Engineer: The target is the DNA translocase FtsK from Pseudomonadota.

Target sequence: APGESSGEADPMYDQAVAIVLQHRKASISLVQRHLRIGYNRAARLLEQMEKSGLVGALAANEDLSRFIL

Starting minibinder sequence: SSAEKEEIKEEILNRAMQKLMDSFDKVEKKALESGSVSAKDFAKILKKIAEEEIEKVKKEAEKNGLDPDEVVAEAKKRAREMAKDYIDEFKEKQ

Predicted complex (target, then binder):
């Protein structure tokens, strides 16, 4: 739900989500290289996506439109 | 201290991964512009570049008093993941 999102203090989070959705792949190296950020920061962004359910939804090949907004 | 060595290890690894990204980007651009480089040939080129950079990582780890086997193992893991992503995207872009 839009009003209940949490844990996105990193300003690159939305961009990282866009990268993962564009490539349909939740990869640390993918996020790291497209955003030109360090490994640990990319890993933390993916942890946030995992907690939001995006990584699980991607693995299940679900409709991902709920994560765009 | 242990915390200081972990920070140095991450600096070495991030610098190496940045160099790999720069090199892989250049090779990818040339290979796509050529139109005659197979995914297999592209993968061979990336492997050679990664192996050379990992050797530098080993020397940097030794210079800084770190366990070179530990740092190299992590570098290989990150380089393999990165190369796989580049190869997958190369196949899609061809």
């Amino acid at each position: 739900a839009p009003g209940e999102s949490s844990g996105e203090a990193d300003p690159m989070y939305d961009q990282a989500v866009a990268i993962v959705l564009q490539h349909r792949k939740a990869s640390i190296s993918l996020v790291q290289r497209h955003l030109r950020i360090g490994y640990n920061r990319a890993a933390r962004l993916l942890e946030q996506m995992e907690k939001s359910g995006l990584v699980g939804a991607l693995a299940a090949n679900e409709d991902l439109s709920r994560f765009i907004l | 201290s242990s915390a200081e060595k972990e920070e140095i290890k991450e600096e070495i690894l991030n610098r190496a991964m940045q160099k790999l990204m720069d090199s892989f980007d250049k090779v990818e651009k040339k290979a796509l512009e050529s139109g005659s480089v197979s995914a297999k040939d592209f993968a061979k080129i990336l492997k050679k570049i990664a192996e050379e950079e990992i050797e530098k990582v080993k020397k940097e780890a030794e210079k800084n008093g770190l366990d070179p086997d530990e740092v190299v193992a992590e570098a290989k893991k990150r380089a393999r993941e990165m190369a796989k992503d580049y190869i997958d995207e190369f196949k899609e872009k061809q």

All structures and binding changes here are computed predictions, not observations.

Is M82I, in the binder's third helix, neutral for binding?

Analyst: Yes, it is predicted to be neutral. Isoleucine is hydrophobic like methionine, but branched and stiffer. Neither version has a reliable pose, so there are no contacts to compare. The starting design remains the current lead.

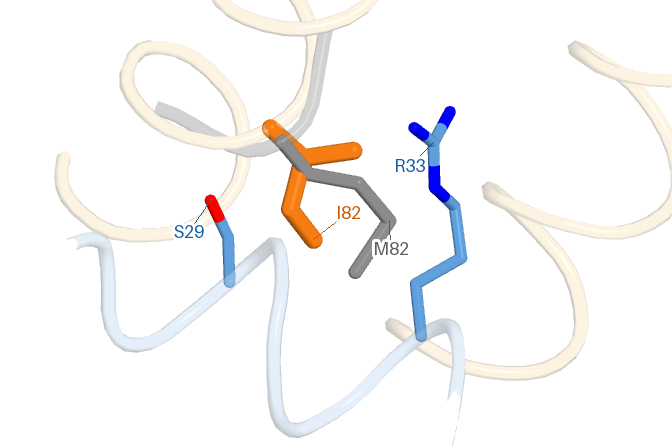
M82I near target Ser29 and Arg33, with the old side chain gray, the new one orange and target residues blue. Throughout, dashed lines are the polar contacts of just the one model drawn; the text goes by what most predictions agree on, which may be fewer bonds.

Engineer: Does E89K, in the same helix, loosen the binder's hold?

Analyst: Yes, the predicted hold is weaker. The pose is uncertain before and after, though a positive charge in place of a negative one may suit this basic target surface poorly.

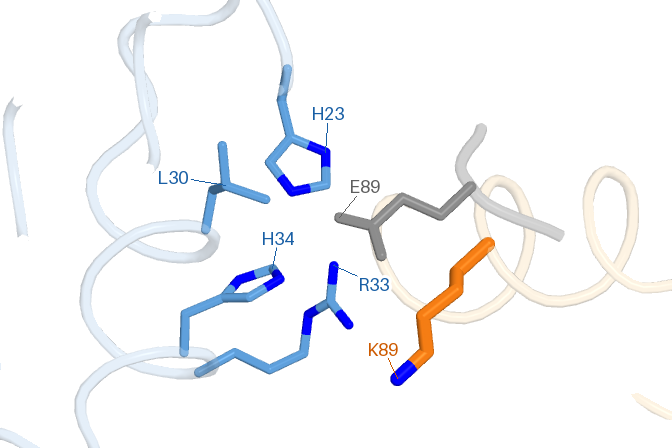
E89K with target His23, Leu30, Arg33 and His34.

Engineer: Does pairing Q18N in the first helix with M82I undermine the current lead?

Analyst: No, it keeps pace in the predictions. A pose emerges in which the shorter Asn18 grazes target Arg36 and Ile82 rests against target Ser29, but with no clear gain, neither replacement is kept.

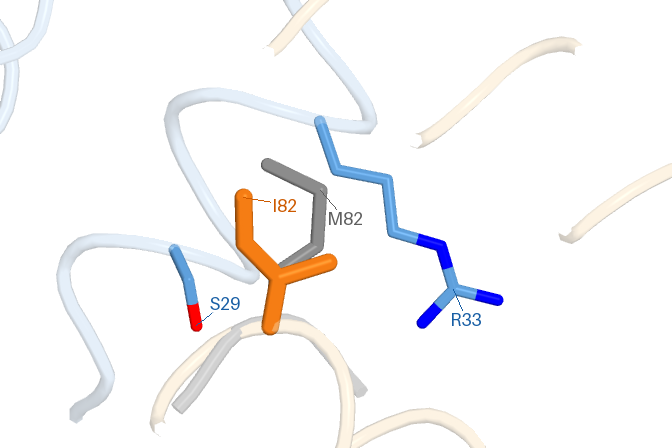
M82I with target Ser29 and Arg33.

Engineer: Does the D25Q design bind more tightly than the current lead?

Analyst: No, it is expected to bind less tightly. The binder's first helix gives up a negative charge for a longer, neutral amide. That charge may matter, but neither pose is dependable enough to show why.

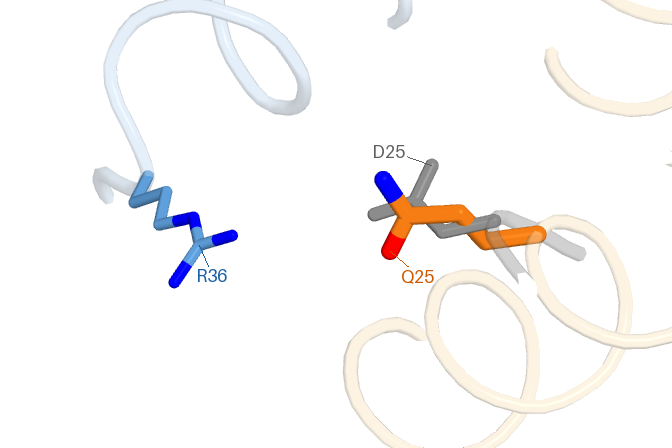
D25Q with target Arg36.

Engineer: Does D88E cost us any binding?

Analyst: There is no predicted cost, and no gain. This third-helix side chain stays acidic and grows by one carbon. The pose remains unsettled, and we keep Asp88.

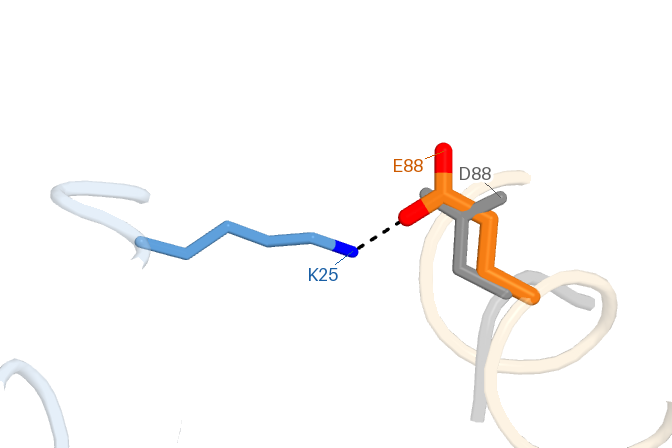
D88E with target Lys25.

Engineer: Is D85N a neutral change?

Analyst: No, it is predicted to be beneficial. The binder now takes a defined pose, with Asn85 on the third helix hydrogen bonding to target Ser27 and Ser29 and lying against Leu30. An amide can donate hydrogen bonds as well as accept them, which may suit those hydroxyls. This design becomes the current lead.

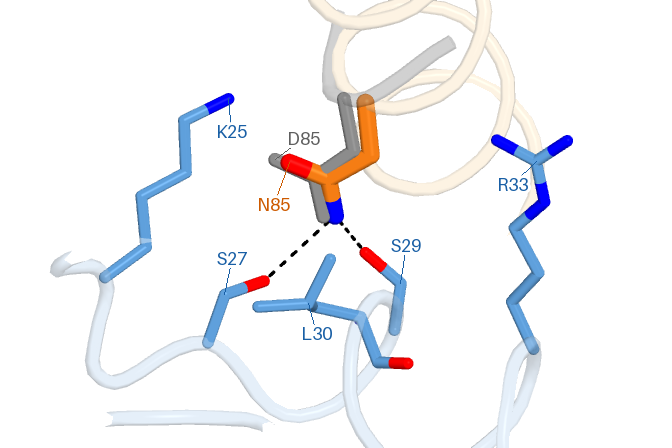
D85N with target Lys25, Ser27, Ser29, Leu30 and Arg33.

Engineer: Does D25A weaken the hold on the target?

Analyst: Yes, the modelled hold is far weaker. In the current lead, binder Asp25 forms salt bridges with target Arg33 and Arg36. Alanine's methyl group cannot, and the pose becomes unreliable. Together with D25Q, this suggests that the charge anchors the first helix.

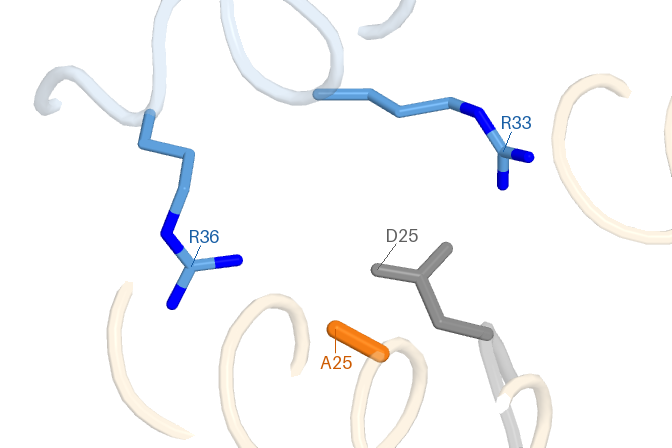
D25A with target Arg33 and Arg36.

Engineer: Does E89T undermine what the current lead does well?

Analyst: Yes, the prediction is that it does. Binder Glu89 forms a salt bridge with target Arg33, hydrogen bonds to His34 and rests on His23. The short, neutral threonine manages only a hydrogen bond to Arg33, and binder Asp25 loses its bridge to that arginine too. As with E89K, removing the acid seems to hurt.

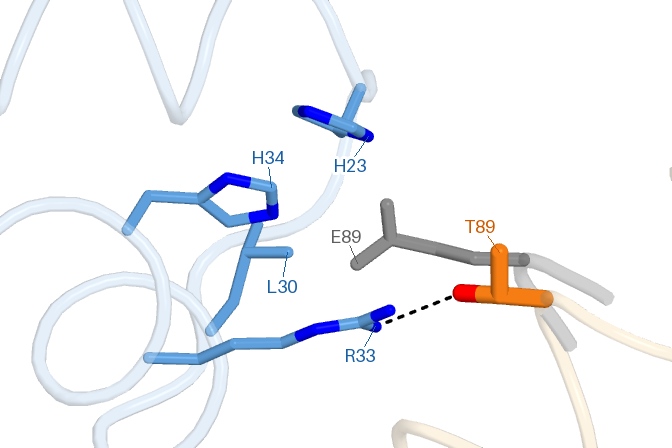
E89T with target His23, Leu30, Arg33 and His34.

Engineer: Does the Y86D design bind more tightly?

Analyst: No, less tightly, by prediction. Binder Tyr86 lies against target Arg33. Aspartate keeps that contact and adds a salt bridge, but binder Glu28 and Glu89 lose theirs to the same arginine, and binder Glu81 loses a backbone hydrogen bond with target Ser29. The extra acid probably competes for an arginine that already has partners.

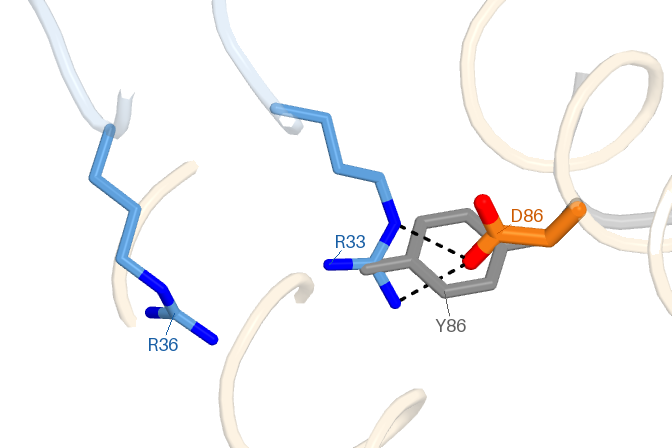
Y86D with target Arg33 and Arg36.

Engineer: Do D25N and E81D together cost us anything?

Analyst: Yes, a great deal of predicted binding is lost, along with any trustworthy pose. Asparagine lacks the charge that binder Asp25 offers target Arg33 and Arg36. On the third helix, Glu81 touches target Ser29 and makes a backbone hydrogen bond with it, and aspartate has less reach. The other replacements at position 25 make D25N a suspect, but the blame cannot be divided.

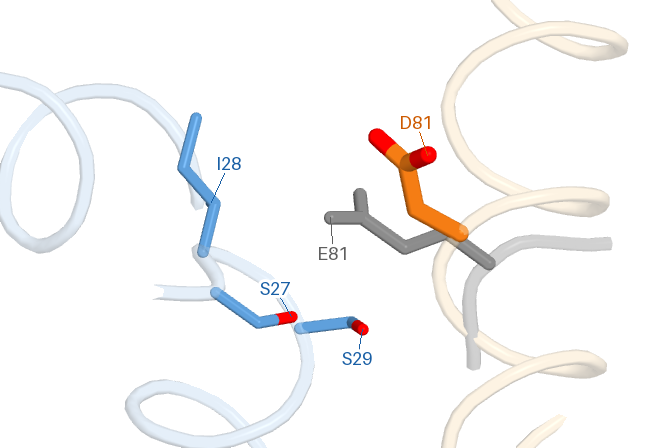
E81D with target Ser27, Ile28 and Ser29.

Engineer: Is Q18F neutral as far as binding goes?

Analyst: No, the computed effect is beneficial. Binder Gln18 only brushes target Arg36, whereas phenylalanine settles against the loop formed by Arg36, Ile37 and Gly38. Its broad ring probably covers nonpolar surface that glutamine leaves exposed. Binder Asn85 also gains a hydrogen bond to target Lys25. Q18F joins D85N in the current lead.

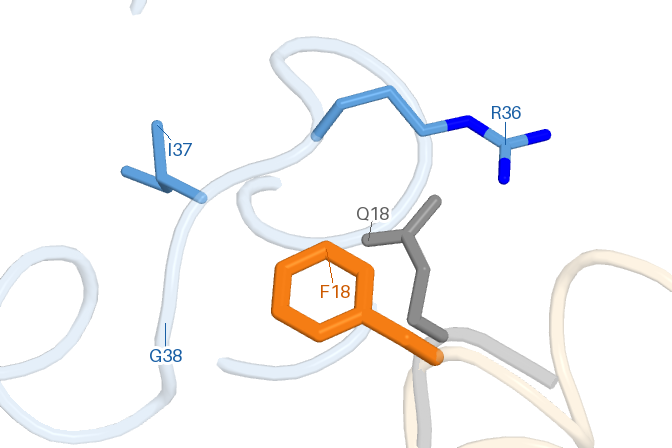
Q18F with target Arg36, Ile37 and Gly38.

Engineer: Do M21F and E28L, both in the first helix, reduce the hold?

Analyst: No, the predicted hold becomes firmer, and both enter the current lead. Phe21 lies against target Gln32 and Arg33 as methionine does, perhaps more snugly with its flat ring. Leu28 gives up glutamate's salt bridge to Arg33 and has no lasting target contact.

The neighbors shift too. Binder Asn14 gains a hydrogen bond to target Gln32 and contact with Gly38, while binder Phe18 trades Gly38 for Gln32. Binder Glu81 and Asn85 lose hydrogen bonds with target Ser29. Neither replacement can be credited alone.

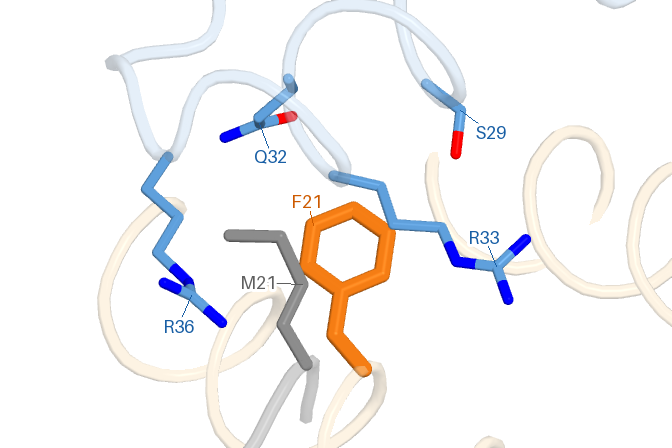
M21F with target Ser29, Gln32, Arg33 and Arg36.

Engineer: Does K84N undermine the current lead?

Analyst: No, it is expected to keep pace. Binder Lys84, on the third helix, sits near the like charge of target Lys25. Asparagine removes that pairing but finds no stable partner, while binder Glu81 gains a hydrogen bond to the backbone of target Ser29. The repulsion seems to cost little, and Lys84 stays.

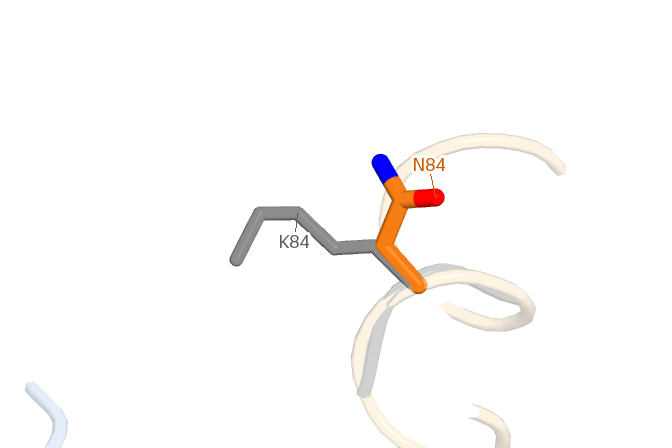
K84N, with no target residue close enough to be drawn.

Engineer: Does M82I give tighter binding when made in the current lead?

Analyst: No, predicted binding is just as tight. Either side chain only skims target Ser29, so the position appears peripheral. Binder Asn85 recovers its hydrogen bond to that serine without a clear benefit, and we keep Met82.

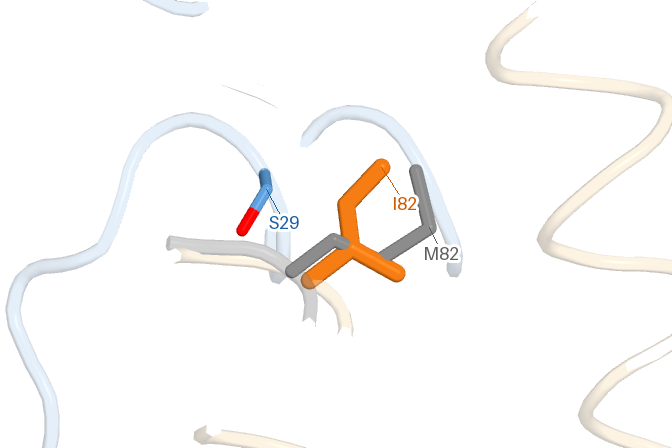
M82I with target Ser29.

Engineer: Is there a cost to combining E10Q with M82V?

Analyst: None is predicted, but the current lead stands. Binder Glu10, on the first helix, lightly touches target Tyr39 and Asn40, and neutral glutamine brushes only Asn40. The smaller Val82 still grazes target Ser29. Binder Asn85 gains a hydrogen bond to Ser29, while binder Phe18 slips off target Gln32. Both replacements look too marginal to matter much.

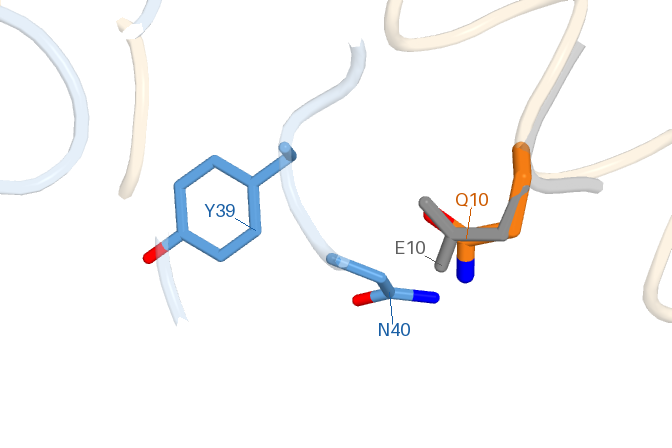
E10Q with target Tyr39 and Asn40.

Engineer: Is the pair F18E and R78L neutral?

Analyst: No, it is predicted to be highly detrimental, and no reliable pose remains. Binder Phe18 covers target Gln32, Arg36 and Ile37, and Arg78 on the third helix lies against target Tyr39. Glutamate puts a charge where a ring fits, and leucine lacks arginine's reach and charge. Either or both could be responsible.

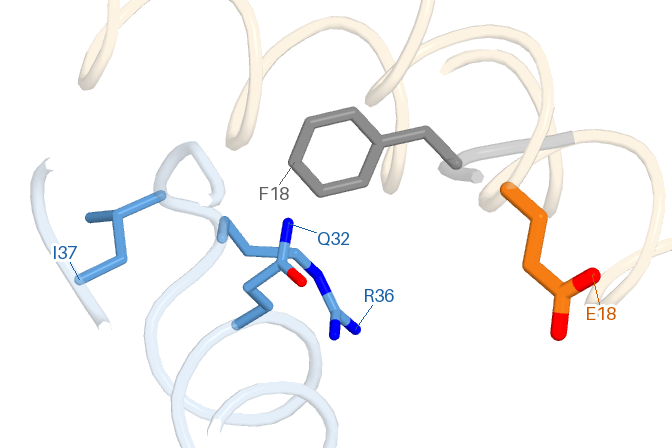
F18E with target Gln32, Arg36 and Ile37.

Engineer: Do E81Q and Y86F together loosen the hold?

Analyst: Yes, the computed hold is much weaker, and the pose becomes uncertain. Binder Glu81 hydrogen bonds to target Ser27 and the backbone of Ile28, and rests on Ser29. Binder Tyr86 both lies against and hydrogen bonds to target Arg33. The replacements preserve shape but remove a charge and a hydroxyl, which suggests that at least one of those polar features is important.

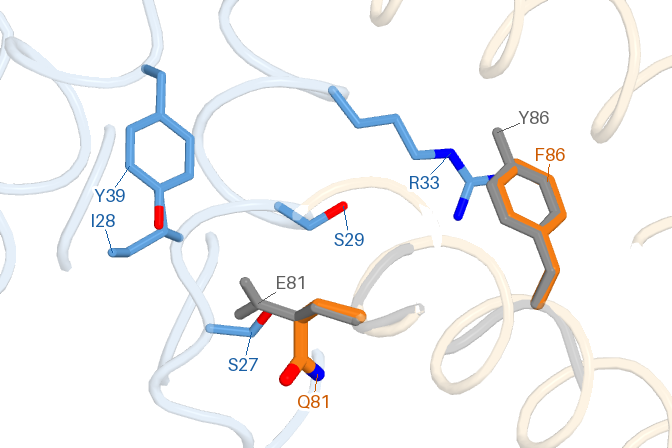
E81Q and Y86F laid onto the earlier design's pose, with target Ser27, Ile28, Ser29, Arg33 and Tyr39.

Engineer: Does R78M undermine the current lead?

Analyst: Yes, predicted binding falls. Methionine still lies against target Tyr39, and binder Glu10 gains contact and a hydrogen bond with target Asn40, but binder Phe18 loses touch with target Gln32. Arginine's flat, positive end may favor the tyrosine ring in a way that a plain hydrophobic chain cannot.

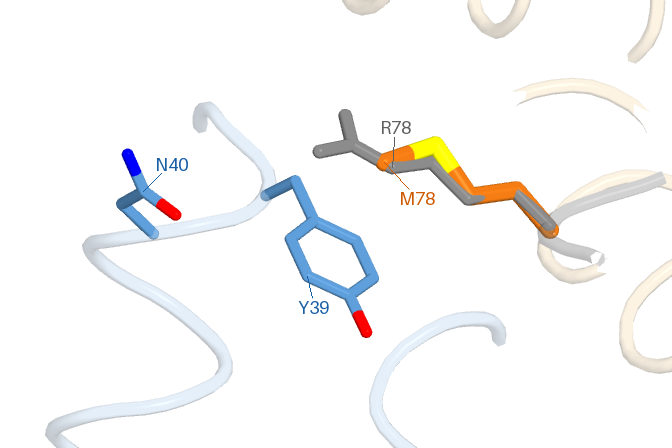
R78M with target Tyr39 and Asn40.

Engineer: Does a design with N85D and E92R bind more tightly?

Analyst: No, it is modelled as binding about as tightly, so neither is kept. Binder Asn85 hydrogen bonds to target Lys25 and Ser27 and touches Leu30. Aspartate keeps the Ser27 bond and forms a salt bridge with Lys25, but loses Leu30. Further along the third helix, Glu92 has no persistent contact, while arginine brings a like charge near Lys25. Binder Glu81 trades its bonds to target Ser27 and Ile28 for one to the Ser29 backbone. These effects may cancel, or asparagine's earlier advantage may depend on its surroundings.

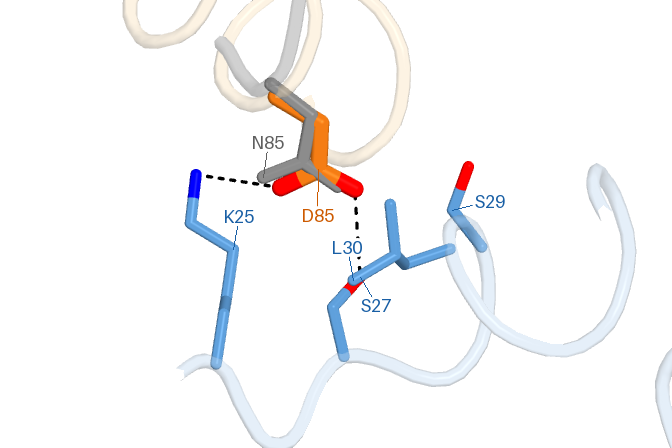
N85D with target Lys25, Ser27, Ser29 and Leu30.

Engineer: Which design is best overall?

Analyst: The one carrying Q18F, M21F, E28L and D85N. It is predicted to bind far better than the starting design, with a confidently modelled interface.

Final sequence: SSAEKEEIKEEILNRAMFKLFDSFDKVLKKALESGSVSAKDFAKILKKIAEEEIEKVKKEAEKNGLDPDEVVAEAKKRAREMAKNYIDEFKEKQ

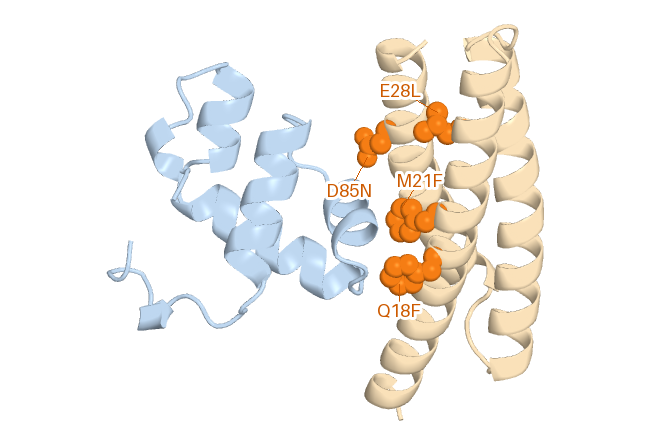
The whole final complex, with the target pale blue, the binder pale orange and side chains that differ from the start as orange spheres.

Engineer: What does this target want from a binder?

Analyst: The predictions favor aromatic packing beside well-placed acids. On the binder's first helix, Phe18 covers target Gln32, Arg36 and Ile37, and Phe21 lies on Gln32 and Arg33, though its benefit is only assessed alongside Leu28. The amide-bearing Asn14 hydrogen bonds to target Gln32 and the Tyr39 backbone. Target Arg33 is the hub, favoring acids at binder positions 25 and 89 and a tyrosine at 86.

On the third helix, they favor Arg78 against target Tyr39, and polar groups facing the target's stretch from Lys25 to Leu30: glutamate at 81, asparagine at 85, although aspartate can keep pace alongside Arg92, and an acid at 88 that pairs with Lys25. Binder positions 10, 82 and 84 appear tolerant.

The predictions argue against removing the acids at 25 or 89, crowding target Arg33 with an acid at 86, or trading Arg78 for a hydrophobic side chain. Replacing Phe18 with an acid or altering Glu81 also looks risky, though that evidence comes only from paired replacements.